# Sequence changes in an antibody Fv against a HypC-family chaperone

The target is a HypC/HybG/HupF family hydrogenase formation chaperone from a Hydrogenedentes bacterium.

Target sequence: MCLAIPGKVIQIDESDPTLRMAKVQFAGVIKEISLALTPEVTEGMYVLVHAGMAINAVDEEEAERILEEFEEADMNMEIPPEEPSA

Starting Fv, with heavy (HC) and light (LC) chains each numbered sequentially: VH: EVQLQQSGPELEKPGASVKISCMASGYTFILHFMNWVKQSNGKSLEWIGNIDPLPDKVRYNQKFKDKATLTVDKSSSTAYMQLKSLTSEDSAVYYCARVETDRLLGQVFDYWGQGTSVTVSS VL: DIVMTQSPATLSVTPGDRVSLSCRASQSIGRGLHWYQQKSHESPRLLIKYATESVIPSRFSGSGSGSDFTLSINSVEPEDVGVYYCQNGKISSLTFGSGTKLEIK

A model of the two together, with the target as the first chain:
Amino acid sequence: MCLAIPGKVIQIDESDPTLRMAKVQFAGVIKEISLALTPEVTEGMYVLVHAGMAINAVDEEEAERILEEFEEADMNMEIPPEEPSA
Amino acid sequence: EVQLQQSGPELEKPGASVKISCMASGYTFILHFMNWVKQSNGKSLEWIGNIDPLPDKVRYNQKFKDKATLTVDKSSSTAYMQLKSLTSEDSAVYYCARVETDRLLGQVFDYWGQGTSVTVSS
Amino acid sequence: DIVMTQSPATLSVTPGDRVSLSCRASQSIGRGLHWYQQKSHESPRLLIKYATESVIPSRFSGSGSGSDFTLSINSVEPEDVGVYYCQNGKISSLTFGSGTKLEIK
Repeated sequence: MCLAIPGKVIQIDESDPTLRMAKVQFAGVIKEISLALTPEVTEGMYVLVHAGMAINAVDEEEAERILEEFEEADMNMEIPPEEPSA
Repeated sequence: EVQLQQSGPELEKPGASVKISCMASGYTFILHFMNWVKQSNGKSLEWIGNIDPLPDKVRYNQKFKDKATLTVDKSSSTAYMQLKSLTSEDSAVYYCARVETDRLLGQVFDYWGQGTSVTVSS
Repeated sequence: DIVMTQSPATLSVTPGDRVSLSCRASQSIGRGLHWYQQKSHESPRLLIKYATESVIPSRFSGSGSGSDFTLSINSVEPEDVGVYYCQNGKISSLTFGSGTKLEIK
């Protein structure tokens, strides 16, 4: 099952404009996430992450609701396992 | 070691304003929400509001929306709360408290400042 | 707002007793309930997070989910004197219970 987990964008590396990578915070753990599919994302925004890639920006209310659904389903809310392949 | 060092006690007259500081150390300031809590009569705890240092977003308890103003200075890792138009009802101990993670669900206050006593003389 | 109701207001016990403190939310908060201890002249201290997760190995344990929660102290010691608060951790409606004062007979 592939789950999209909300995380907060803390820092974006703009050094390579064709490969924007972000540090994204999940429950106290920070992972490197690709922003290739989400050019509109800026620091401080929440994103849905799947397979090391941000697929969608979400607001805080939606991020909270998604996390509540995971909690209610008694799912493990641990951070996605790794950064995306460069 | 995580520490939240608050500014010292305040004695003020009715109608004055006071600004309390909470200097954070031992962690990366922008990774955690900062909250403010009022404790009245040595027992009653009330949430005042929180601030997300990135993107500098504030939420207030409706009761305190016209009383408190929350700000941060990221360069000094310091959170501030200003209380205006002081009355005797504002006499209390005020705490800053850090959220364990930037996790929207389950705001857990893992570290608290030592508290700042505000006394408003009548 | 979500109202957090704690009972009893005061609990007088003998050292060695096993005790339970109750916290009830006016609507479901899942596991988003946290417990704090405040000793005289100190700041609150986190004991239990997410209803059941102990922060330090201790005689304290938490149980419950939804709207009914319990903090249990396996064997009360004199150092446990203080006030215990539950907290609803929802970011938009964060509230505390009124506290249970634990004292030794």

All structures and outcomes here come from computational prediction, not measurement.

## 1. HC G106S + LC G30L

Neither glycine makes steady contact with the target. This variant is predicted to be a stronger binder than the starting design and becomes the template, the design to which further changes are made.

LC Leu30 lies against the target's helical Glu68, Glu71, Glu72 and Met75. HC Ser106 finds no lasting partner, and HC Arg103 loses its salt bridge to target Glu71. The leucine plausibly helps by covering the methionine and the glutamates' aliphatic stems, though neither change is tested alone.

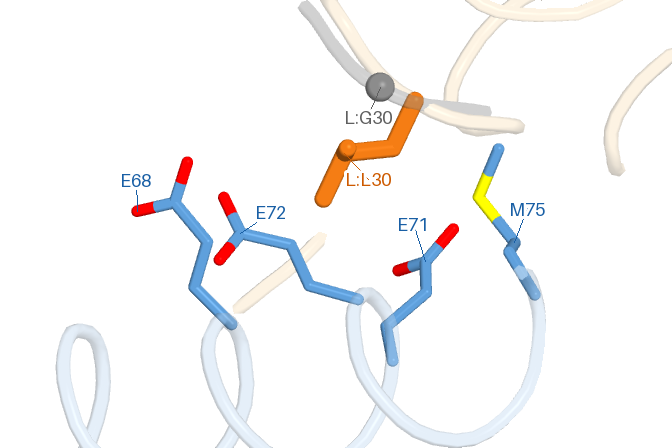
LC G30L, with the old residue in gray, the new in orange, and target Glu68, Glu71, Glu72 and Met75 in blue. These views use one predicted model apiece and draw its polar contacts as dashes; the text follows the consensus of the predictions, so the two can differ.

## 2. HC R59E

HC Arg59 forms a salt bridge with target Glu60. Predicted binding under this change is severely impaired. The variant cannot be placed reliably on the target, probably because an attractive pair becomes two repelling carboxylates.

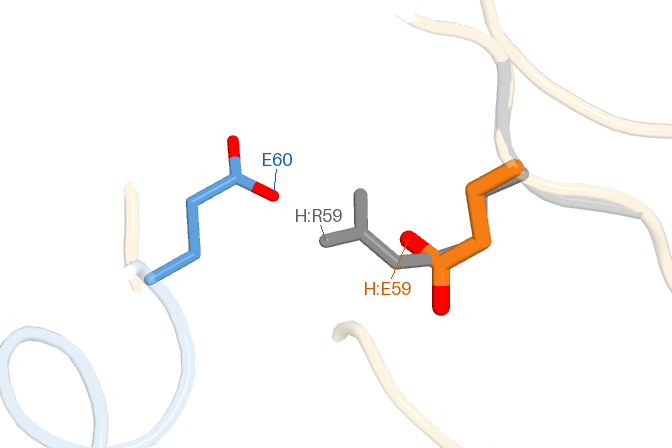
HC R59E overlaid on the template's pose, beside target Glu60.

## 3. HC D52G + HC L105E

HC Asp52 pairs with target Lys8 and sits near the like-charged Glu60, while HC Leu105 rests on target Leu67, Glu68 and Glu71. Compared with the template, this variant shows a large loss of predicted affinity. No dependable complex emerges. Deleting a salt bridge could be responsible, as could pushing a carboxylate against an acidic helix.

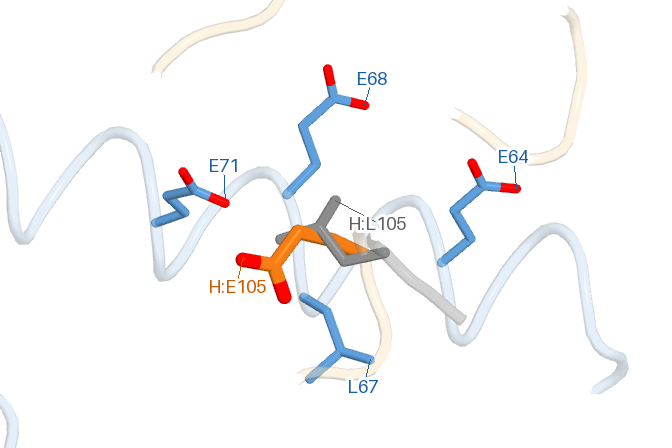
HC L105E overlaid on the template's pose, with target Glu64, Leu67, Glu68 and Glu71.

## 4. HC R103V

In the template, HC Arg103 leans on target Ala27. With valine, the modelled hold on the target is weaker. HC Val103 meets target Tyr46 instead, and HC Leu105 loses target Glu68, suggesting that the short, branched residue shifts how CDR-H3 sits.

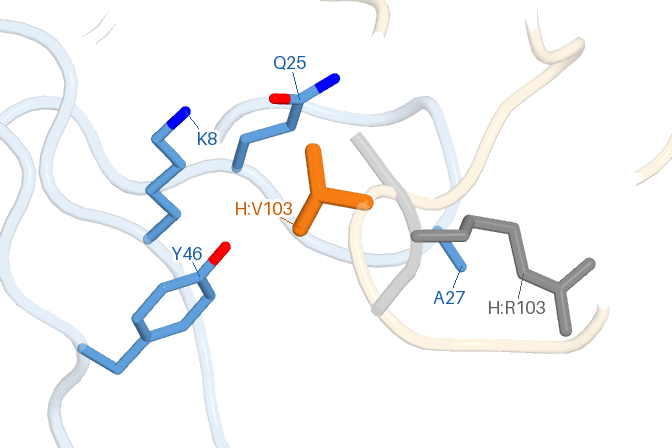
HC R103V with target Lys8, Gln25, Ala27 and Tyr46.

## 5. HC L104V

HC Leu104 nestles among target Tyr46, Glu60, Ala63 and Leu67. The valine variant is predicted to be a far weaker binder than the template. Its placement is uncertain, but valine is probably too short to fill this largely nonpolar patch between strand and helix.

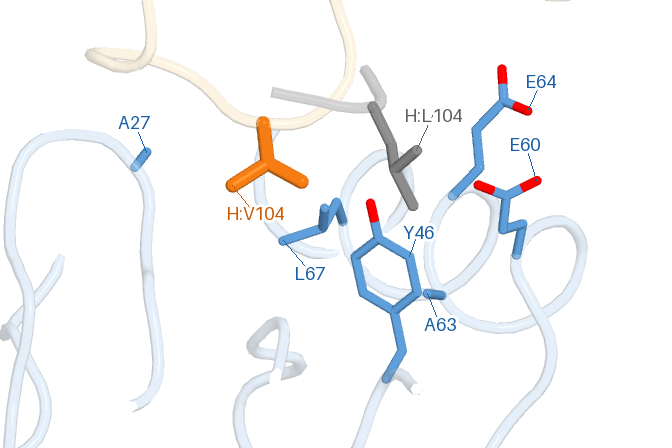
HC L104V overlaid on the template's pose, among target Tyr46, Glu60, Ala63 and Leu67.

## 6. HC D52K + HC K57R

Both residues form salt bridges, HC Asp52 with target Lys8 and HC Lys57 with target Glu60. Computed binding is badly impaired, leaving no trustworthy pose. A lysine facing target Lys8 is the likelier culprit, since the arginine keeps its position's charge, but the two effects cannot be separated.

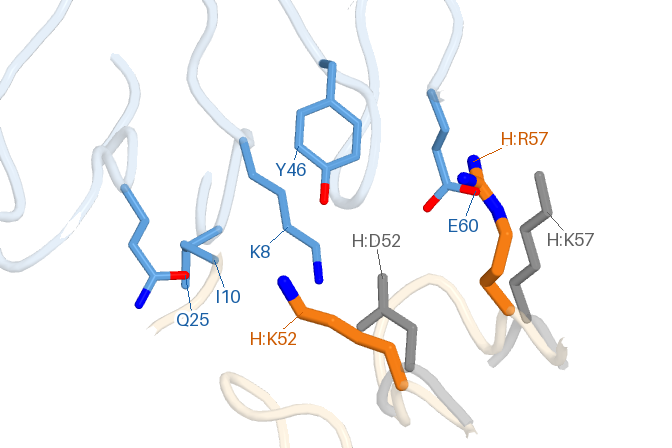
HC D52K + HC K57R overlaid on the template's pose, near target Lys8 and Glu60.

## 7. HC L104I + LC S92E

HC Leu104 contacts target Tyr46, Glu60, Ala63 and Leu67, whereas LC Ser92 has no steady partner. Relative to the template, the variant loses predicted affinity.

HC Ile104 keeps target Tyr46 and Ala63 but trades Glu60 and Leu67 for Glu64, and LC Glu92 stays unengaged. LC Leu30 and LC Arg31 both lose target Met75, and the leucine also loses Glu68. Isoleucine's branching may seat the helix differently, although added negative charge near an acidic surface could also matter.

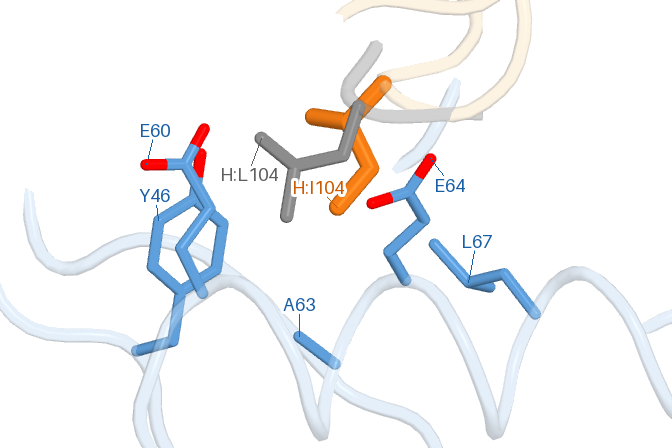
HC L104I with target Tyr46, Glu60, Ala63, Glu64 and Leu67.

## 8. LC S92T

LC Ser92, in CDR-L3, makes no consistent target contact. With threonine, the predicted hold is essentially unchanged, and the template keeps serine. The new residue only grazes target Glu64, presumably too lightly to matter.

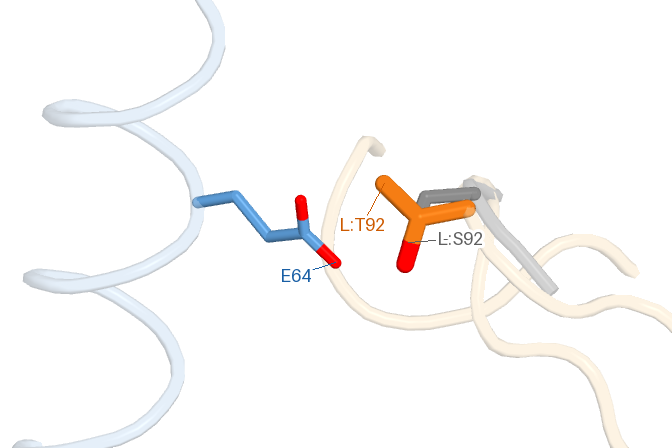
LC S92T beside target Glu64.

## 9. HC L31M

HC Leu31, in CDR-H1, sits against Ile10 on a target strand. The methionine variant is expected to be a much weaker binder, and its docking is unresolved. Leucine's compact shape may fit better than a flexible chain, but this contact hardly explains so large an effect.

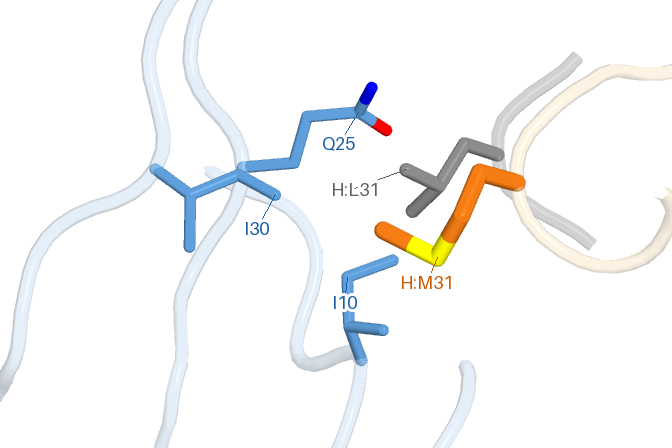
HC L31M overlaid on the template's pose, with target Ile10, Gln25 and Ile30.

## 10. HC D52Y

HC Asp52 offers its carboxylate to target Lys8. With tyrosine here, predicted binding is greatly impaired. No convincing pose is found. The change removes the charge pairing, and the ring may also crowd the site.

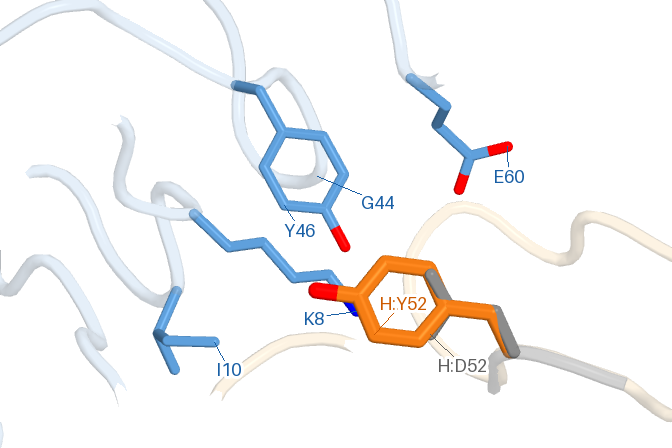
HC D52Y overlaid on the template's pose, near target Lys8, Tyr46 and Glu60.

## 11. LC L30G + LC S93P

LC Leu30 covers target Glu68, Glu71, Glu72 and Met75, while LC Ser93 has no regular contact. Against the template, computed affinity falls sharply, and the complex is poorly defined. Returning to glycine removes the side chain lying on the helix, and proline may distort CDR-L3, so either could contribute.

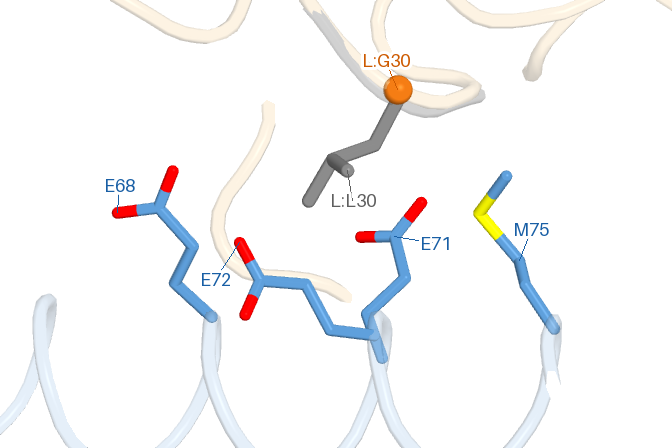
LC L30G overlaid on the template's pose, with target Glu68, Glu71, Glu72 and Met75.

## 12. HC L105G

HC Leu105 lies along target Leu67, Glu68 and Glu71. In the glycine variant, the modelled grip is weaker.

HC Gly105 merely brushes target Glu64 and Leu67. LC Leu30 and LC Arg31 lose target Met75, and the arginine's salt bridge to target Asp74 breaks. New contacts, HC Leu31 with target Gln25 and LC Ile91 with target Glu60, apparently cannot make up for the looser helix packing.

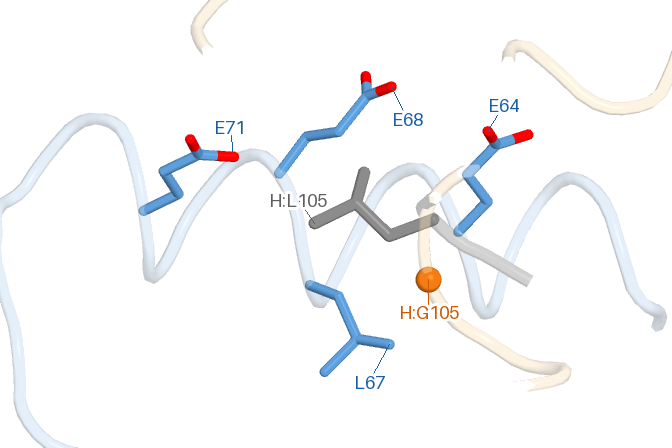
HC L105G with target Glu64, Leu67, Glu68 and Glu71.

## 13. HC L54D

HC Leu54 makes a backbone hydrogen bond with target Lys8 and touches Glu43 and Gly44. The aspartate variant is predicted to bind far more weakly than the template. It has no reliable pose, plausibly because a carboxylate is costly to bury and is repelled by target Glu43.

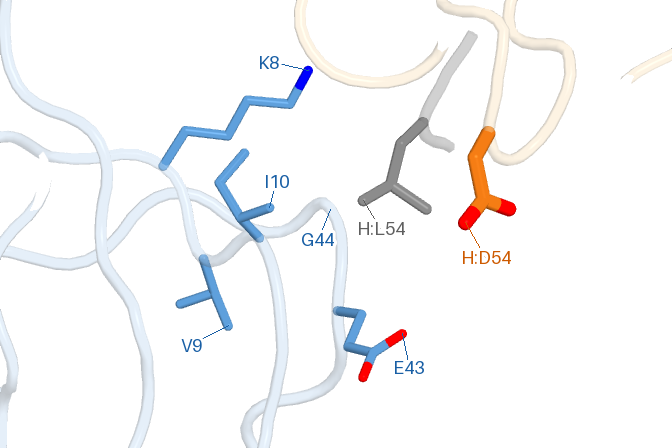
HC L54D overlaid on the template's pose, near target Lys8, Glu43 and Gly44.

## 14. HC D52N

HC Asp52, the partner of target Lys8, becomes its neutral amide. Modelled binding is severely impaired, with no credible docking. Since asparagine is nearly the same size, charge appears to be what matters, consistent with the glycine, lysine and tyrosine variants.

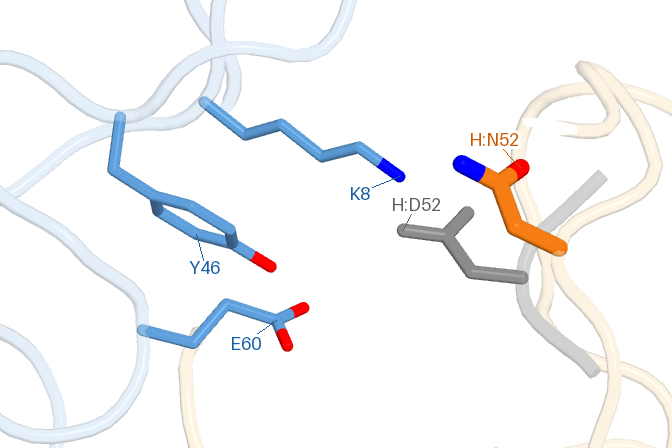
HC D52N overlaid on the template's pose, with target Lys8, Tyr46 and Glu60.

## 15. HC D102E

HC Asp102 engages target Lys8 and Tyr46 in the starting design but has no steady contact in the template. The glutamate variant shows a gain in predicted affinity and becomes the template.

HC Glu102 only skims target Ala27 and Gly28, but its neighbours rearrange. HC Leu104 gains target Pro6 and Gly7, while HC Leu105 leaves target Leu67, Glu68 and Glu71 and reaches Tyr46. The benefit therefore seems indirect, through reseating of the CDR-H3 leucines.

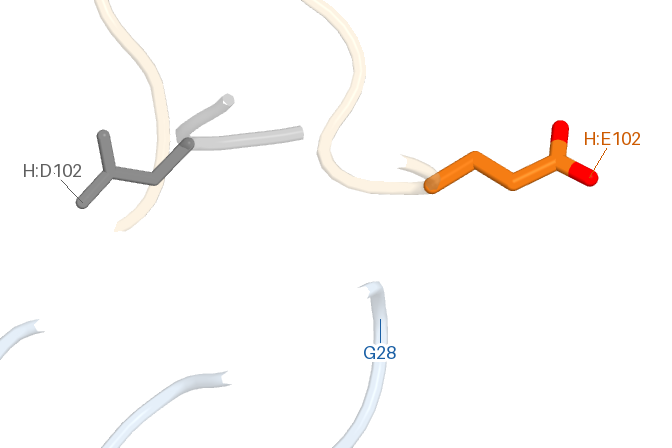
HC D102E near target Gly28, with the earlier binder overlaid on the variant's pose.

## 16. HC L105G + LC L30I

HC Leu105 now contacts target Tyr46, Glu60, Ala63 and Glu64, and LC Leu30 meets target Glu68, Glu71 and Glu72. The variant's predicted hold is far weaker, and its position is uncertain. Glycine probably leaves a gap by target Tyr46, but its earlier test alone used a different template, so the isoleucine may share the blame.

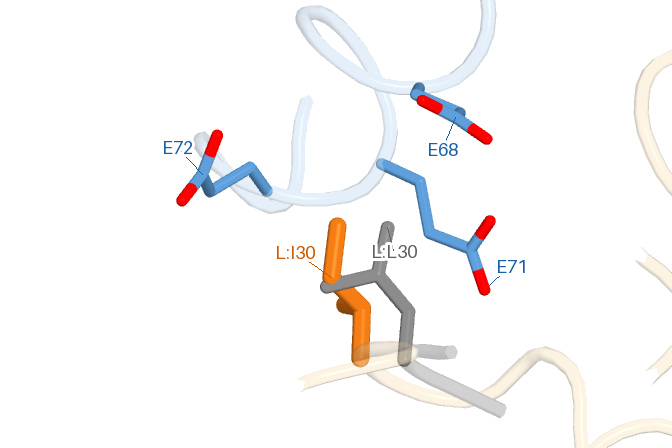
LC L30I with target Glu68, Glu71 and Glu72.

## 17. LC I91L

LC Ile91 makes a backbone hydrogen bond with target Glu64. The leucine variant is predicted to bind about as well as the template, which keeps isoleucine. LC Leu91 retains the bond and adds contact with target Glu60. A backbone interaction plausibly tolerates either isomer.

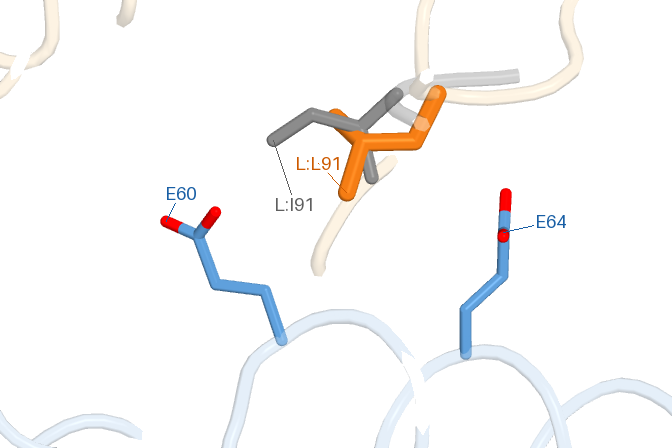
LC I91L with target Glu60 and Glu64.

## 18. HC F33K

HC Phe33 makes only glancing contact with target Tyr46 and Glu60. Predicted binding with lysine is improved, and the change is kept.

HC Lys33 forms a salt bridge with target Glu60. HC Glu102 gains a backbone-to-backbone hydrogen bond with target Gly28, and LC Ile91 settles against target Glu60 and Glu61. The amine likely suits this acidic spot better than a ring, and may offset the repulsion between HC Asp52 and target Glu60.

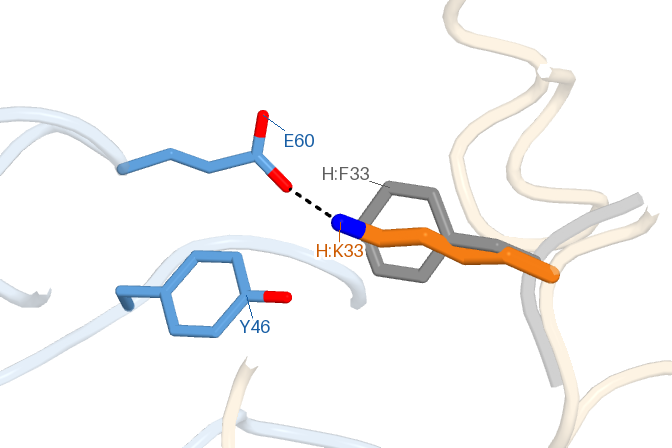
HC F33K with target Tyr46 and Glu60.

## What the predictions favor

The best design carries HC F33K + HC D102E + HC G106S + LC G30L. Its interface is modelled with confidence, and it is predicted to bind far better than the starting Fv.

Final sequence: VH: EVQLQQSGPELEKPGASVKISCMASGYTFILHKMNWVKQSNGKSLEWIGNIDPLPDKVRYNQKFKDKATLTVDKSSSTAYMQLKSLTSEDSAVYYCARVETERLLSQVFDYWGQGTSVTVSS VL: DIVMTQSPATLSVTPGDRVSLSCRASQSILRGLHWYQQKSHESPRLLIKYATESVIPSRFSGSGSGSDFTLSINSVEPEDVGVYYCQNGKISSLTFGSGTKLEIK

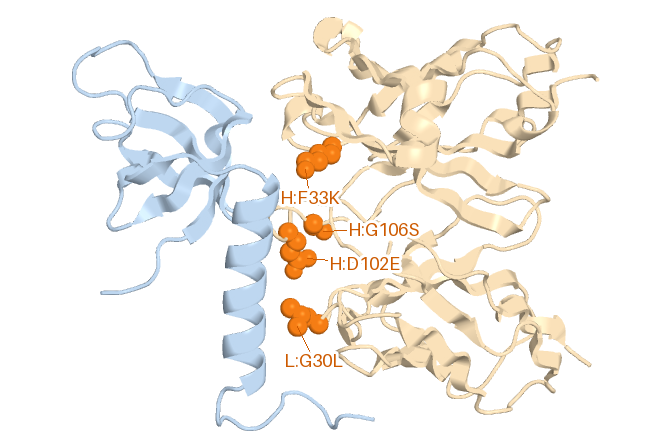
The final complex, with the target pale blue, the binder pale orange and the side chains that differ from the start as orange spheres.

The predictions favor positive side chains facing the target's acidic helical surface. HC Lys33, HC Lys57 and HC Arg59 surround target Glu60, while LC Lys90 pairs with target Glu68 and LC Arg31 with target Asp74. Target Lys8 calls for the opposite charge, supplied by HC Asp52.

For packing, they favor leucines: HC Leu104 and HC Leu105 around target Tyr46, HC Leu31 and HC Leu54 around target Ile10, and probably LC Leu30 by target Met75. Glutamate is preferred to aspartate at HC 102, apparently for how it seats CDR-H3. Conservative changes at LC 91 and LC 92 make little difference.

The predictions argue against removing the charge at HC 52, placing acids against target glutamates, and shortening HC Arg103 to valine. They also argue against trimming or reshaping the interface leucines, where even valine at HC 104 or methionine at HC 31 carries a large predicted cost.